# A minibinder for a Flavobacterium YceI-like protein

The target is a lipid/polyisoprenoid-binding YceI-like domain-containing protein from Flavobacterium: MRVFSLIFMITVALFSTPKDYLLVSTKQFIVRGTTSIGGFECNYDMNAKDTLYFNKAQKLNKISHSIPVKKFGCGNFILNHDFRKTLKEKEFPQIEIELSNFKNHNNQYSCDLILKLVGKQRVYKNLPLKINQNRLHGNIILNFSDFELTPPKKMGGAIKVGEEIELFINLYTQ

The starting design is a 70-residue minibinder: GALTPEQRERMEAGQAELLALHRRSKNPENKKAARNYLVGFDPDDPDDSEALIAAAFAELDRLIRALRAE

Here is the predicted structure of the unmutated complex.
Amino acid sequence: MRVFSLIFMITVALFSTPKDYLLVSTKQFIVRGTTSIGGFECNYDMNAKDTLYFNKAQKLNKISHSIPVKKFGCGNFILNHDFRKTLKEKEFPQIEIELSNFKNHNNQYSCDLILKLVGKQRVYKNLPLKINQNRLHGNIILNFSDFELTPPKKMGGAIKVGEEIELFINLYTQ
Amino acid sequence: GALTPEQRERMEAGQAELLALHRRSKNPENKKAARNYLVGFDPDDPDDSEALIAAAFAELDRLIRALRAE
């Protein structure tokens, strides 16, 4: 009689289902660039909760945000101002980020990204995402030229700004 | 507004000194702050307000003093 109870308990444990969703508490967007005297980083955090459903219709697994360019922080007011000027904030005051079509296949995560920046749109299909403890994250490489921009020259060319910019997307889970 | 010729000469001299100090700096926080200033400030931008220009000179002087004092 007790042997059957133990077998039942083991059997129930073996049929656990994986989660179809993650709870997101905080979203962080990081713009990272390079220069001849070191890298720089501008970021924006938001505490807006979402539930991410994997492998579902797009309506159920979409995150969409319009982020004021002026809300990015680069570590000092001078670089904050340069960031806004470089992105033509007066004409294009917001960055639009849409993440959708979240997929999970054997712990291989992905989503689609639509990025609107400087009046231009870029679409990134099947962007790979990684999961670490409390973070689902991905990154893309942007070029200034993708948005009809040129890397600014600093100090008459004594400081060179790299053509490539990296956008990091961090979705912190509960 | 644009920098006056006097302001431009002063800014260029200050930026050159700050860059040299940045290269020799052994304090990570000072080195980062100097880099962010040098990357961020464009003295040739005609749209810089007088308030931004004044704040840029004040920050430049502060950074030079901080790095000299290392």

The site includes a strand-and-loop stretch of the target from Thr35 to Phe40, along with loop residues Lys154, Met155, Ala158 and Ile159. It also takes in the target's Cys74–Asn76 loop and a helical region bearing Phe77, Ile78, Leu79, His81 and Lys85. The binder meets this surface with three helices and the loop between helices 2 and 3.

All structures and binding effects described here are computed, and none has been measured. Each variant is compared with its parent, the best design up to that point, and every mutation is in the binder.

## Binder helices 1 and 2

What does p.Gly40Lys do in helix 2?

Prediction: The variant is a far poorer predicted binder, and the parent stays. Binder Gly40 only grazes target Ile78, Leu79, Asp82 and Lys154. With lysine, the binder cannot be placed reliably, so there are no new contacts to inspect. A likely reason is that glycine, having no side chain, lets the helix approach where a long, charged residue cannot fit.

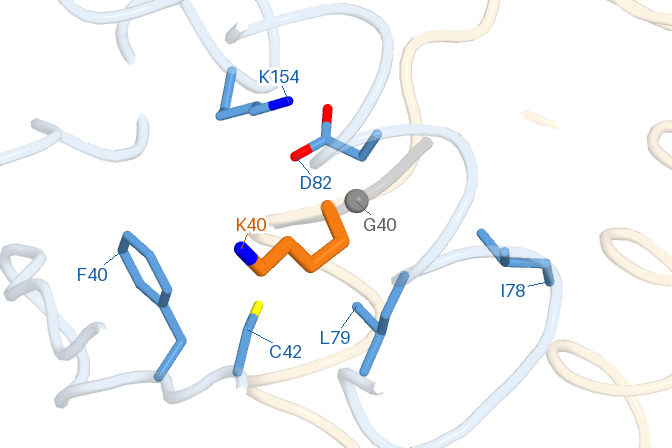
The p.Gly40Lys mutation, with the old residue in gray, the new one in orange, and target residues including Ile78, Leu79, Asp82 and Lys154 in blue. Dashes in these pictures mark polar contacts in a single prediction; the text counts only contacts that most of the models share.

How does p.Leu38Tyr, also in helix 2, compare with the parent?

Prediction: The modelled interaction gets much weaker, so leucine is retained. Binder Leu38 rests against target Ile37, while tyrosine also reaches target Met155 and Ile159. Some contacts form elsewhere, but binder Gln15 and Leu19 both lose target Met155, and Leu19 loses target Ile37 too. The larger ring may gain its contacts by displacing helix 1.

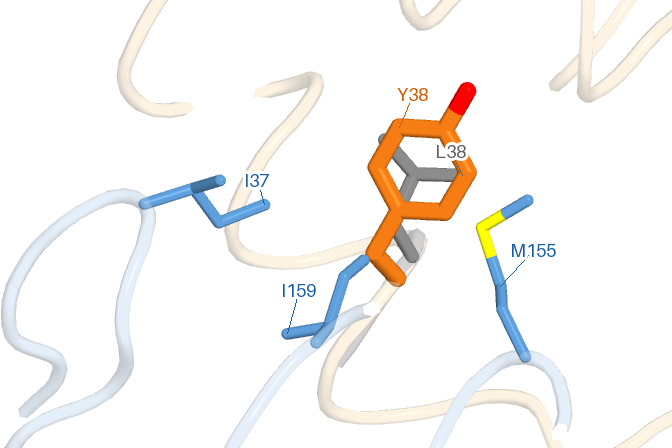
The p.Leu38Tyr mutation beside target Ile37, Met155 and Ile159.

What follows from p.Ala16Tyr in helix 1?

Prediction: Predicted binding is about the same, and the mutation is not kept. Binder Ala16 scarcely reaches target Met155. Tyrosine hydrogen-bonds to that residue's backbone and lies against both it and target Ala158. The contacts do not explain why these additions bring no benefit.

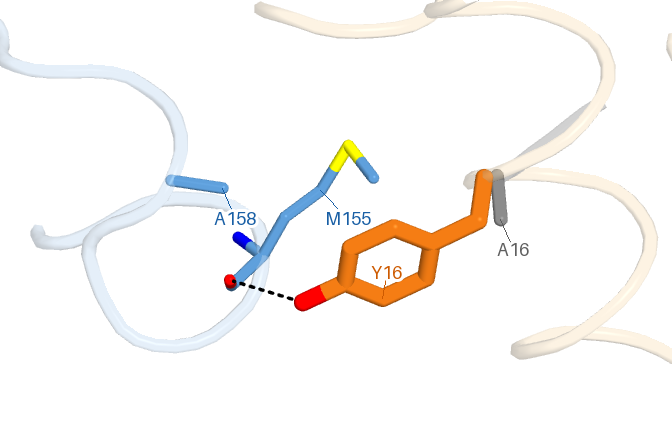
The p.Ala16Tyr mutation with target Met155 and Ala158.

What is the effect of p.Asn36Arg in helix 2?

Prediction: The predicted effect is positive, and this variant becomes the parent. Binder Asn36 touches only target Leu79. Arginine keeps that contact, extends along target Gly75 and Asn76, and hydrogen-bonds to the backbone of target Cys74. Its length and hydrogen-bond donors plausibly suit a loop with an accessible backbone carbonyl.

Other binder residues adjust as well. Val39 trades target Ile37 for target Phe40, Glu59 gains target Ile78, and Arg35 stops packing against target Gly39 while keeping its hydrogen bond there.

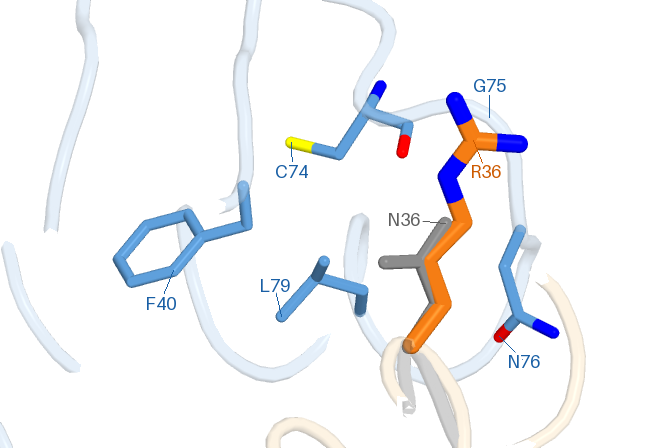
The p.Asn36Arg mutation among target Phe40, Cys74, Gly75, Asn76 and Leu79.

How does p.Arg35Tyr/p.Tyr37Lys, on either side of binder Arg36, fare?

Prediction: The predicted effect is strongly negative, and neither mutation is kept. In the parent, binder Arg35 lies against target Ile37 and Gly38 and hydrogen-bonds to the backbone of target Gly39, while binder Tyr37 covers target Ile78. The variant has no dependable bound structure. Losing either the arginine's hydrogen bond or the aromatic packing could be responsible, but the effects cannot be separated.

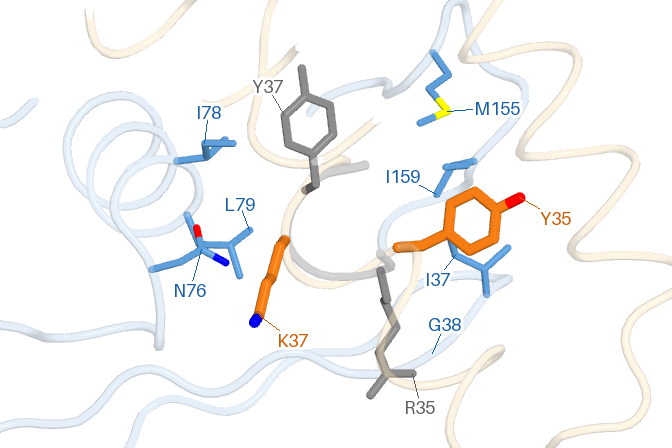
The p.Arg35Tyr/p.Tyr37Lys mutations with target residues including Ile37, Gly38 and Ile78.

## Binder helices 2 and 3 and their connection

What happens with p.Arg35Ser/p.Asp48Gln, which alters helix 2 and the following loop?

Prediction: This is a poorer predicted binder, so the parent stands. Binder Ser35 still touches target Ile37 but lacks arginine's contact with target Gly38 and its hydrogen bond to target Gly39. Binder Asp48 hydrogen-bonds to target His81, which glutamine only brushes. Among other shifts, binder Asp45 picks up a bond to His81 and binder Glu59 leaves target Phe77. The lost hydrogen bonds may explain the decline, though neither mutation can be blamed alone.

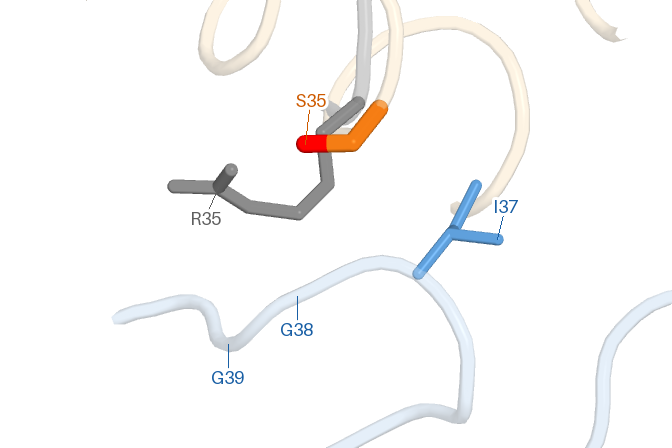
The p.Arg35Ser mutation beside target Ile37, Gly38 and Gly39.

Where does p.Arg36Asn/p.Val39Leu, in helix 2, leave the design?

Prediction: The modelled interaction gets weaker, and the parent keeps Arg36 and Val39. Back at position 36, asparagine touches target Leu79 but gives up the target's Cys74–Asn76 loop. Binder Leu39 preserves valine's packing with target Thr35 and Phe40 and its backbone hydrogen bond to target Lys154, and adds target Ile37. Since arginine helped on its own, its removal is the likelier cause, although leucine's share is unknown.

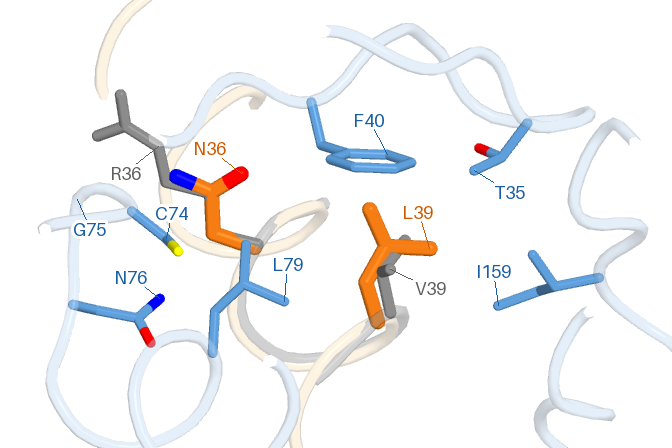
The p.Arg36Asn/p.Val39Leu mutations with target residues including Thr35, Phe40, Cys74, Gly75, Asn76 and Leu79.

What does p.Leu52Phe do in helix 3?

Prediction: It gives a better predicted binder, which becomes the parent. Binder Leu52 sits against target Phe77 and His81. Phenylalanine holds both and also reaches target Ile78, which binder Glu59 no longer touches. The broad ring probably covers this largely hydrophobic face of the target helix more fully.

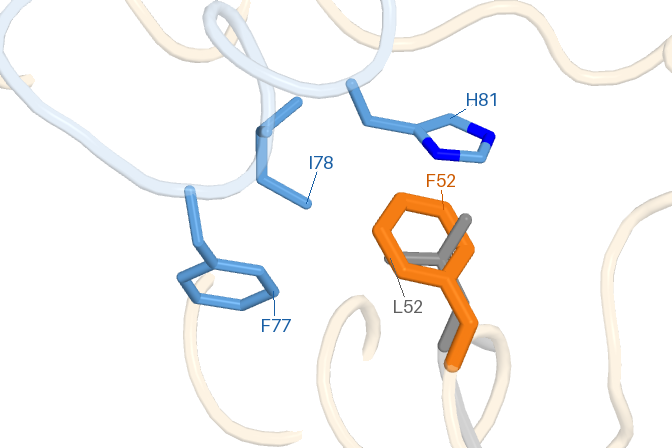
The p.Leu52Phe mutation with target Phe77, Ile78 and His81.

Back in helix 2, how does p.Leu38Asp compare?

Prediction: The modelled interaction becomes far weaker, and leucine stays. Binder Leu38 makes a hydrophobic contact with target Ile37, whereas the aspartate variant has no trustworthy placement on the target. Burying a charge on this nonpolar patch would probably be costly. Together with the tyrosine result, this suggests that both size and hydrophobicity matter at position 38.

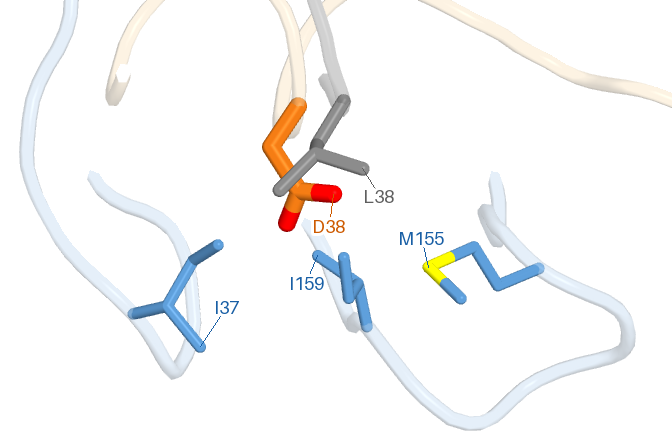
The p.Leu38Asp mutation near target Ile37, Met155 and Ile159.

What comes of p.Val39Ile, one residue along?

Prediction: The predicted effect is neutral, so valine remains. Both side chains meet target Thr35 and Phe40, and the backbone hydrogen bond to target Lys154 persists. Isoleucine touches target Leu79 in place of target Ile37, which looks like an even exchange of hydrophobic contacts.

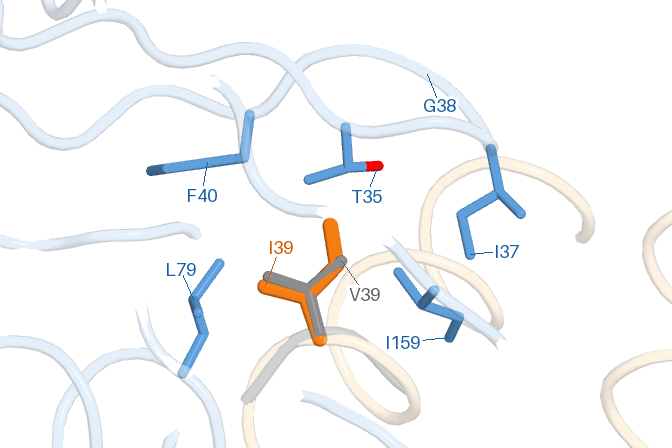
The p.Val39Ile mutation among target residues including Thr35, Ile37, Phe40 and Leu79.

What is the effect of p.Glu59Asp in helix 3?

Prediction: The modelled interaction is essentially unchanged, and the parent is retained. Binder Glu59 leans on target Phe77. The shorter aspartate does so too and adds a hydrogen bond to target Asn76, which binder Arg36 also touches in this variant. The new bond may do little more than replace one to water.

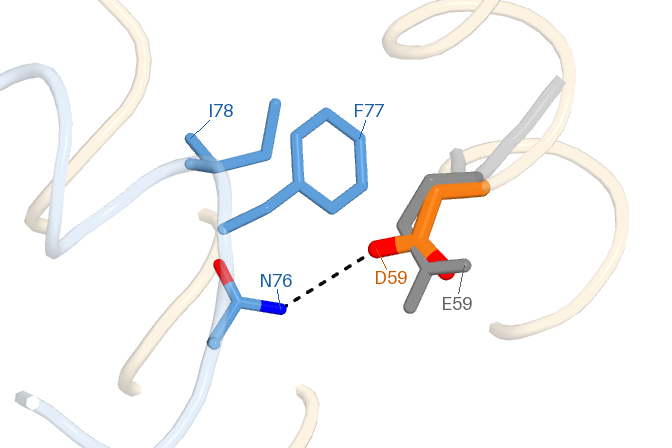
The p.Glu59Asp mutation beside target Asn76, Phe77 and Ile78.

How does p.Val39Asn/p.Phe52Glu, spanning helices 2 and 3, fare?

Prediction: The result is a much poorer predicted binder, and it is set aside. In the parent, binder Val39 nestles against target Thr35, Ile37 and Phe40, and binder Phe52 against target Phe77, Ile78 and His81. No reliable complex emerges for the variant. Both mutations put polar groups on largely nonpolar surfaces, so either or both could account for the loss.

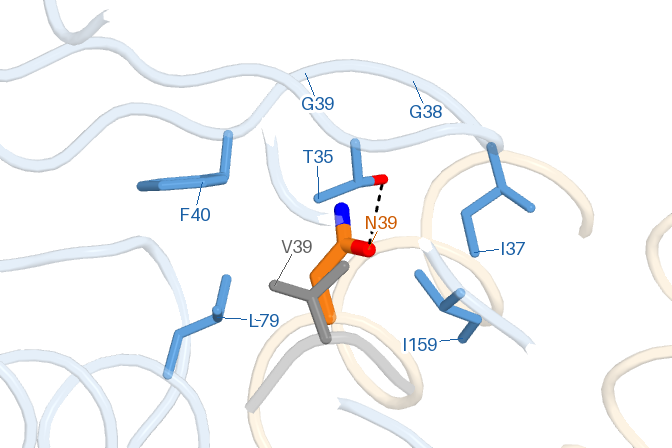
The p.Val39Asn mutation with target residues including Thr35, Ile37, Phe40 and Leu79.

## Around target His81 and Lys85

What happens with p.Phe41Met/p.Asp48Tyr in the binder's loop?

Prediction: The modelled interaction gets stronger, and both mutations pass into the new parent. Binder Met41 touches target Ile78, as phenylalanine did. Binder Tyr48 packs against target His81 where aspartate made a hydrogen bond, and binder Asp45 now bonds to that histidine. Giving His81 both an aromatic neighbour and a polar partner may help, but the credit cannot be divided between the mutations.

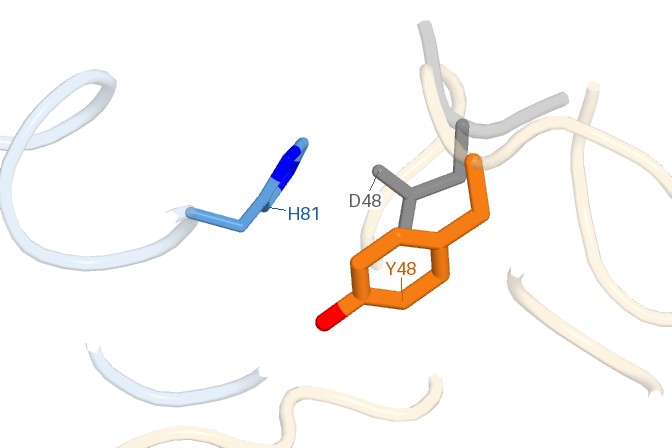
The p.Asp48Tyr mutation beside target His81.

What does p.Asp45Ser do in the same loop?

Prediction: Predicted binding holds about level, and aspartate stays. Binder Asp45 hydrogen-bonds to target His81 and lies against target Lys85, forming a salt bridge with it. Serine offers only a hydrogen bond to Lys85. The charge pair therefore seems dispensable, as salt bridges exposed to water often are.

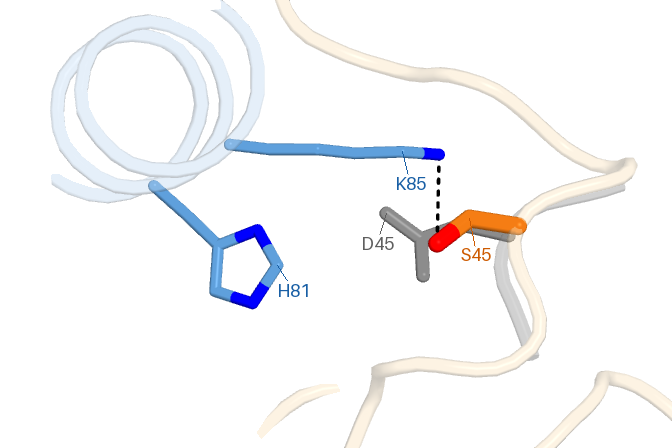
The p.Asp45Ser mutation with target His81 and Lys85.

How does p.Asp45Trp compare at that position?

Prediction: It is neither a better nor a poorer predicted binder, so the parent is unchanged. Tryptophan replaces aspartate's polar bonds with packing against target His81 and Lys85. That so large a ring is tolerated suggests there is spare room here.

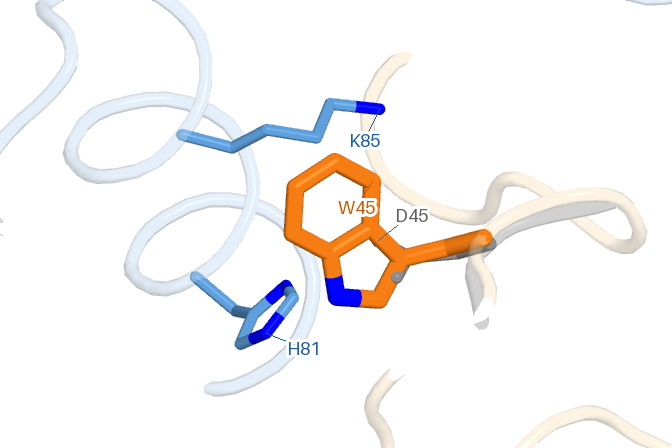
The p.Asp45Trp mutation near target His81 and Lys85.

What follows from p.Phe52Leu, which restores the starting residue in helix 3?

Prediction: There is little predicted effect, and phenylalanine is kept. This time leucine reaches target Phe77, Ile78 and His81, just as the ring does. Binder Ala56 also gains target Ile78, and binder Arg36 gains target Asn76. Phenylalanine's earlier advantage thus appears to depend on the surrounding sequence, perhaps because leucine can cover the same surface once the loop has changed.

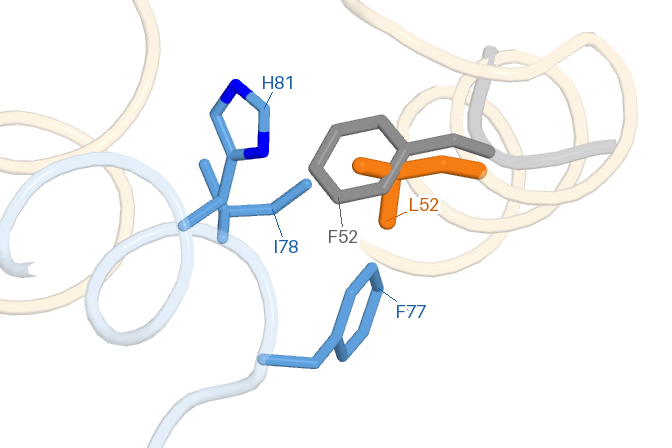
The p.Phe52Leu mutation beside target Phe77, Ile78 and His81.

What is the effect of p.Asp45Glu in the loop?

Prediction: The modelled interaction stays much the same, and the mutation is not carried forward. Glutamate keeps aspartate's packing and salt bridge with target Lys85 but loses the hydrogen bond to target His81. As with serine and tryptophan, that bond appears unnecessary.

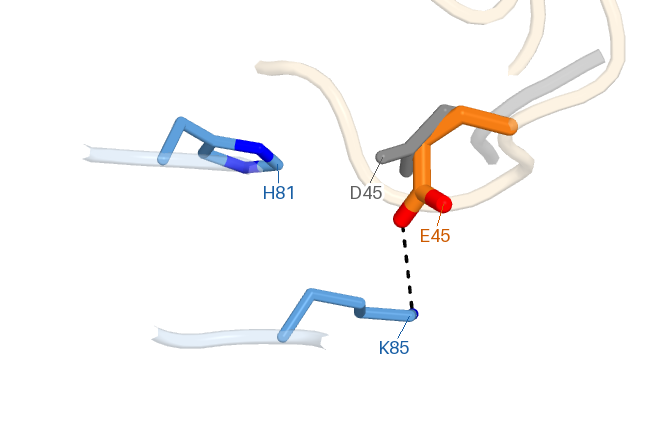
The p.Asp45Glu mutation with target His81 and Lys85.

## The whole interface

The best design overall carries p.Asn36Arg/p.Phe41Met/p.Asp48Tyr/p.Leu52Phe. It is a far better predicted binder than the starting design, and its interface is modelled with confidence.

Its sequence is: GALTPEQRERMEAGQAELLALHRRSKNPENKKAARRYLVGMDPDDPDYSEAFIAAAFAELDRLIRALRAE

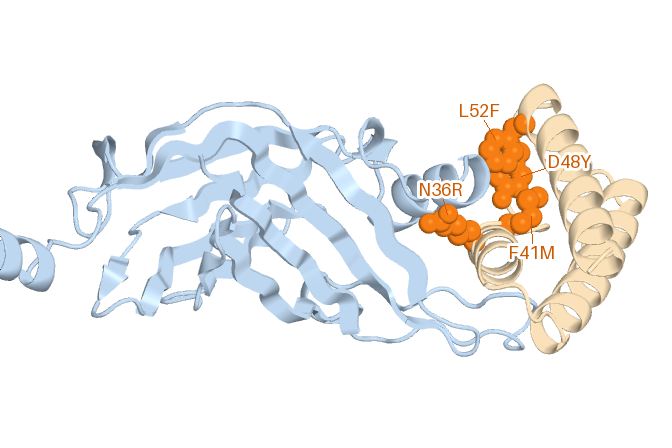
The final complex, with the target in pale blue, the binder in pale orange, and side chains that differ from the start as orange spheres.

The predictions favor a binder anchored by helix 2. They prefer glycine at 40, leucine at 38 against target Ile37, and arginine at 36 reaching the backbone of target Cys74. Valine or isoleucine suits position 39, against target Thr35 and Phe40. Binder Arg35 and Tyr37 also seem worth keeping, although each was changed only alongside another mutation.

Against target Phe77, Ile78 and His81, the predictions favor hydrophobic coverage. Phenylalanine provides it at binder position 52, and leucine does about as well once the favored pair of Met41 and Tyr48 is present. Binder position 45 accepts varied side chains, and added hydrogen bonds at 16 or 59 bring no predicted gain. The changes to avoid, as modelled, are lysine at 40, a bulky ring or an acid at 38, a return to asparagine at 36, and polar replacements at 39 and 52 together.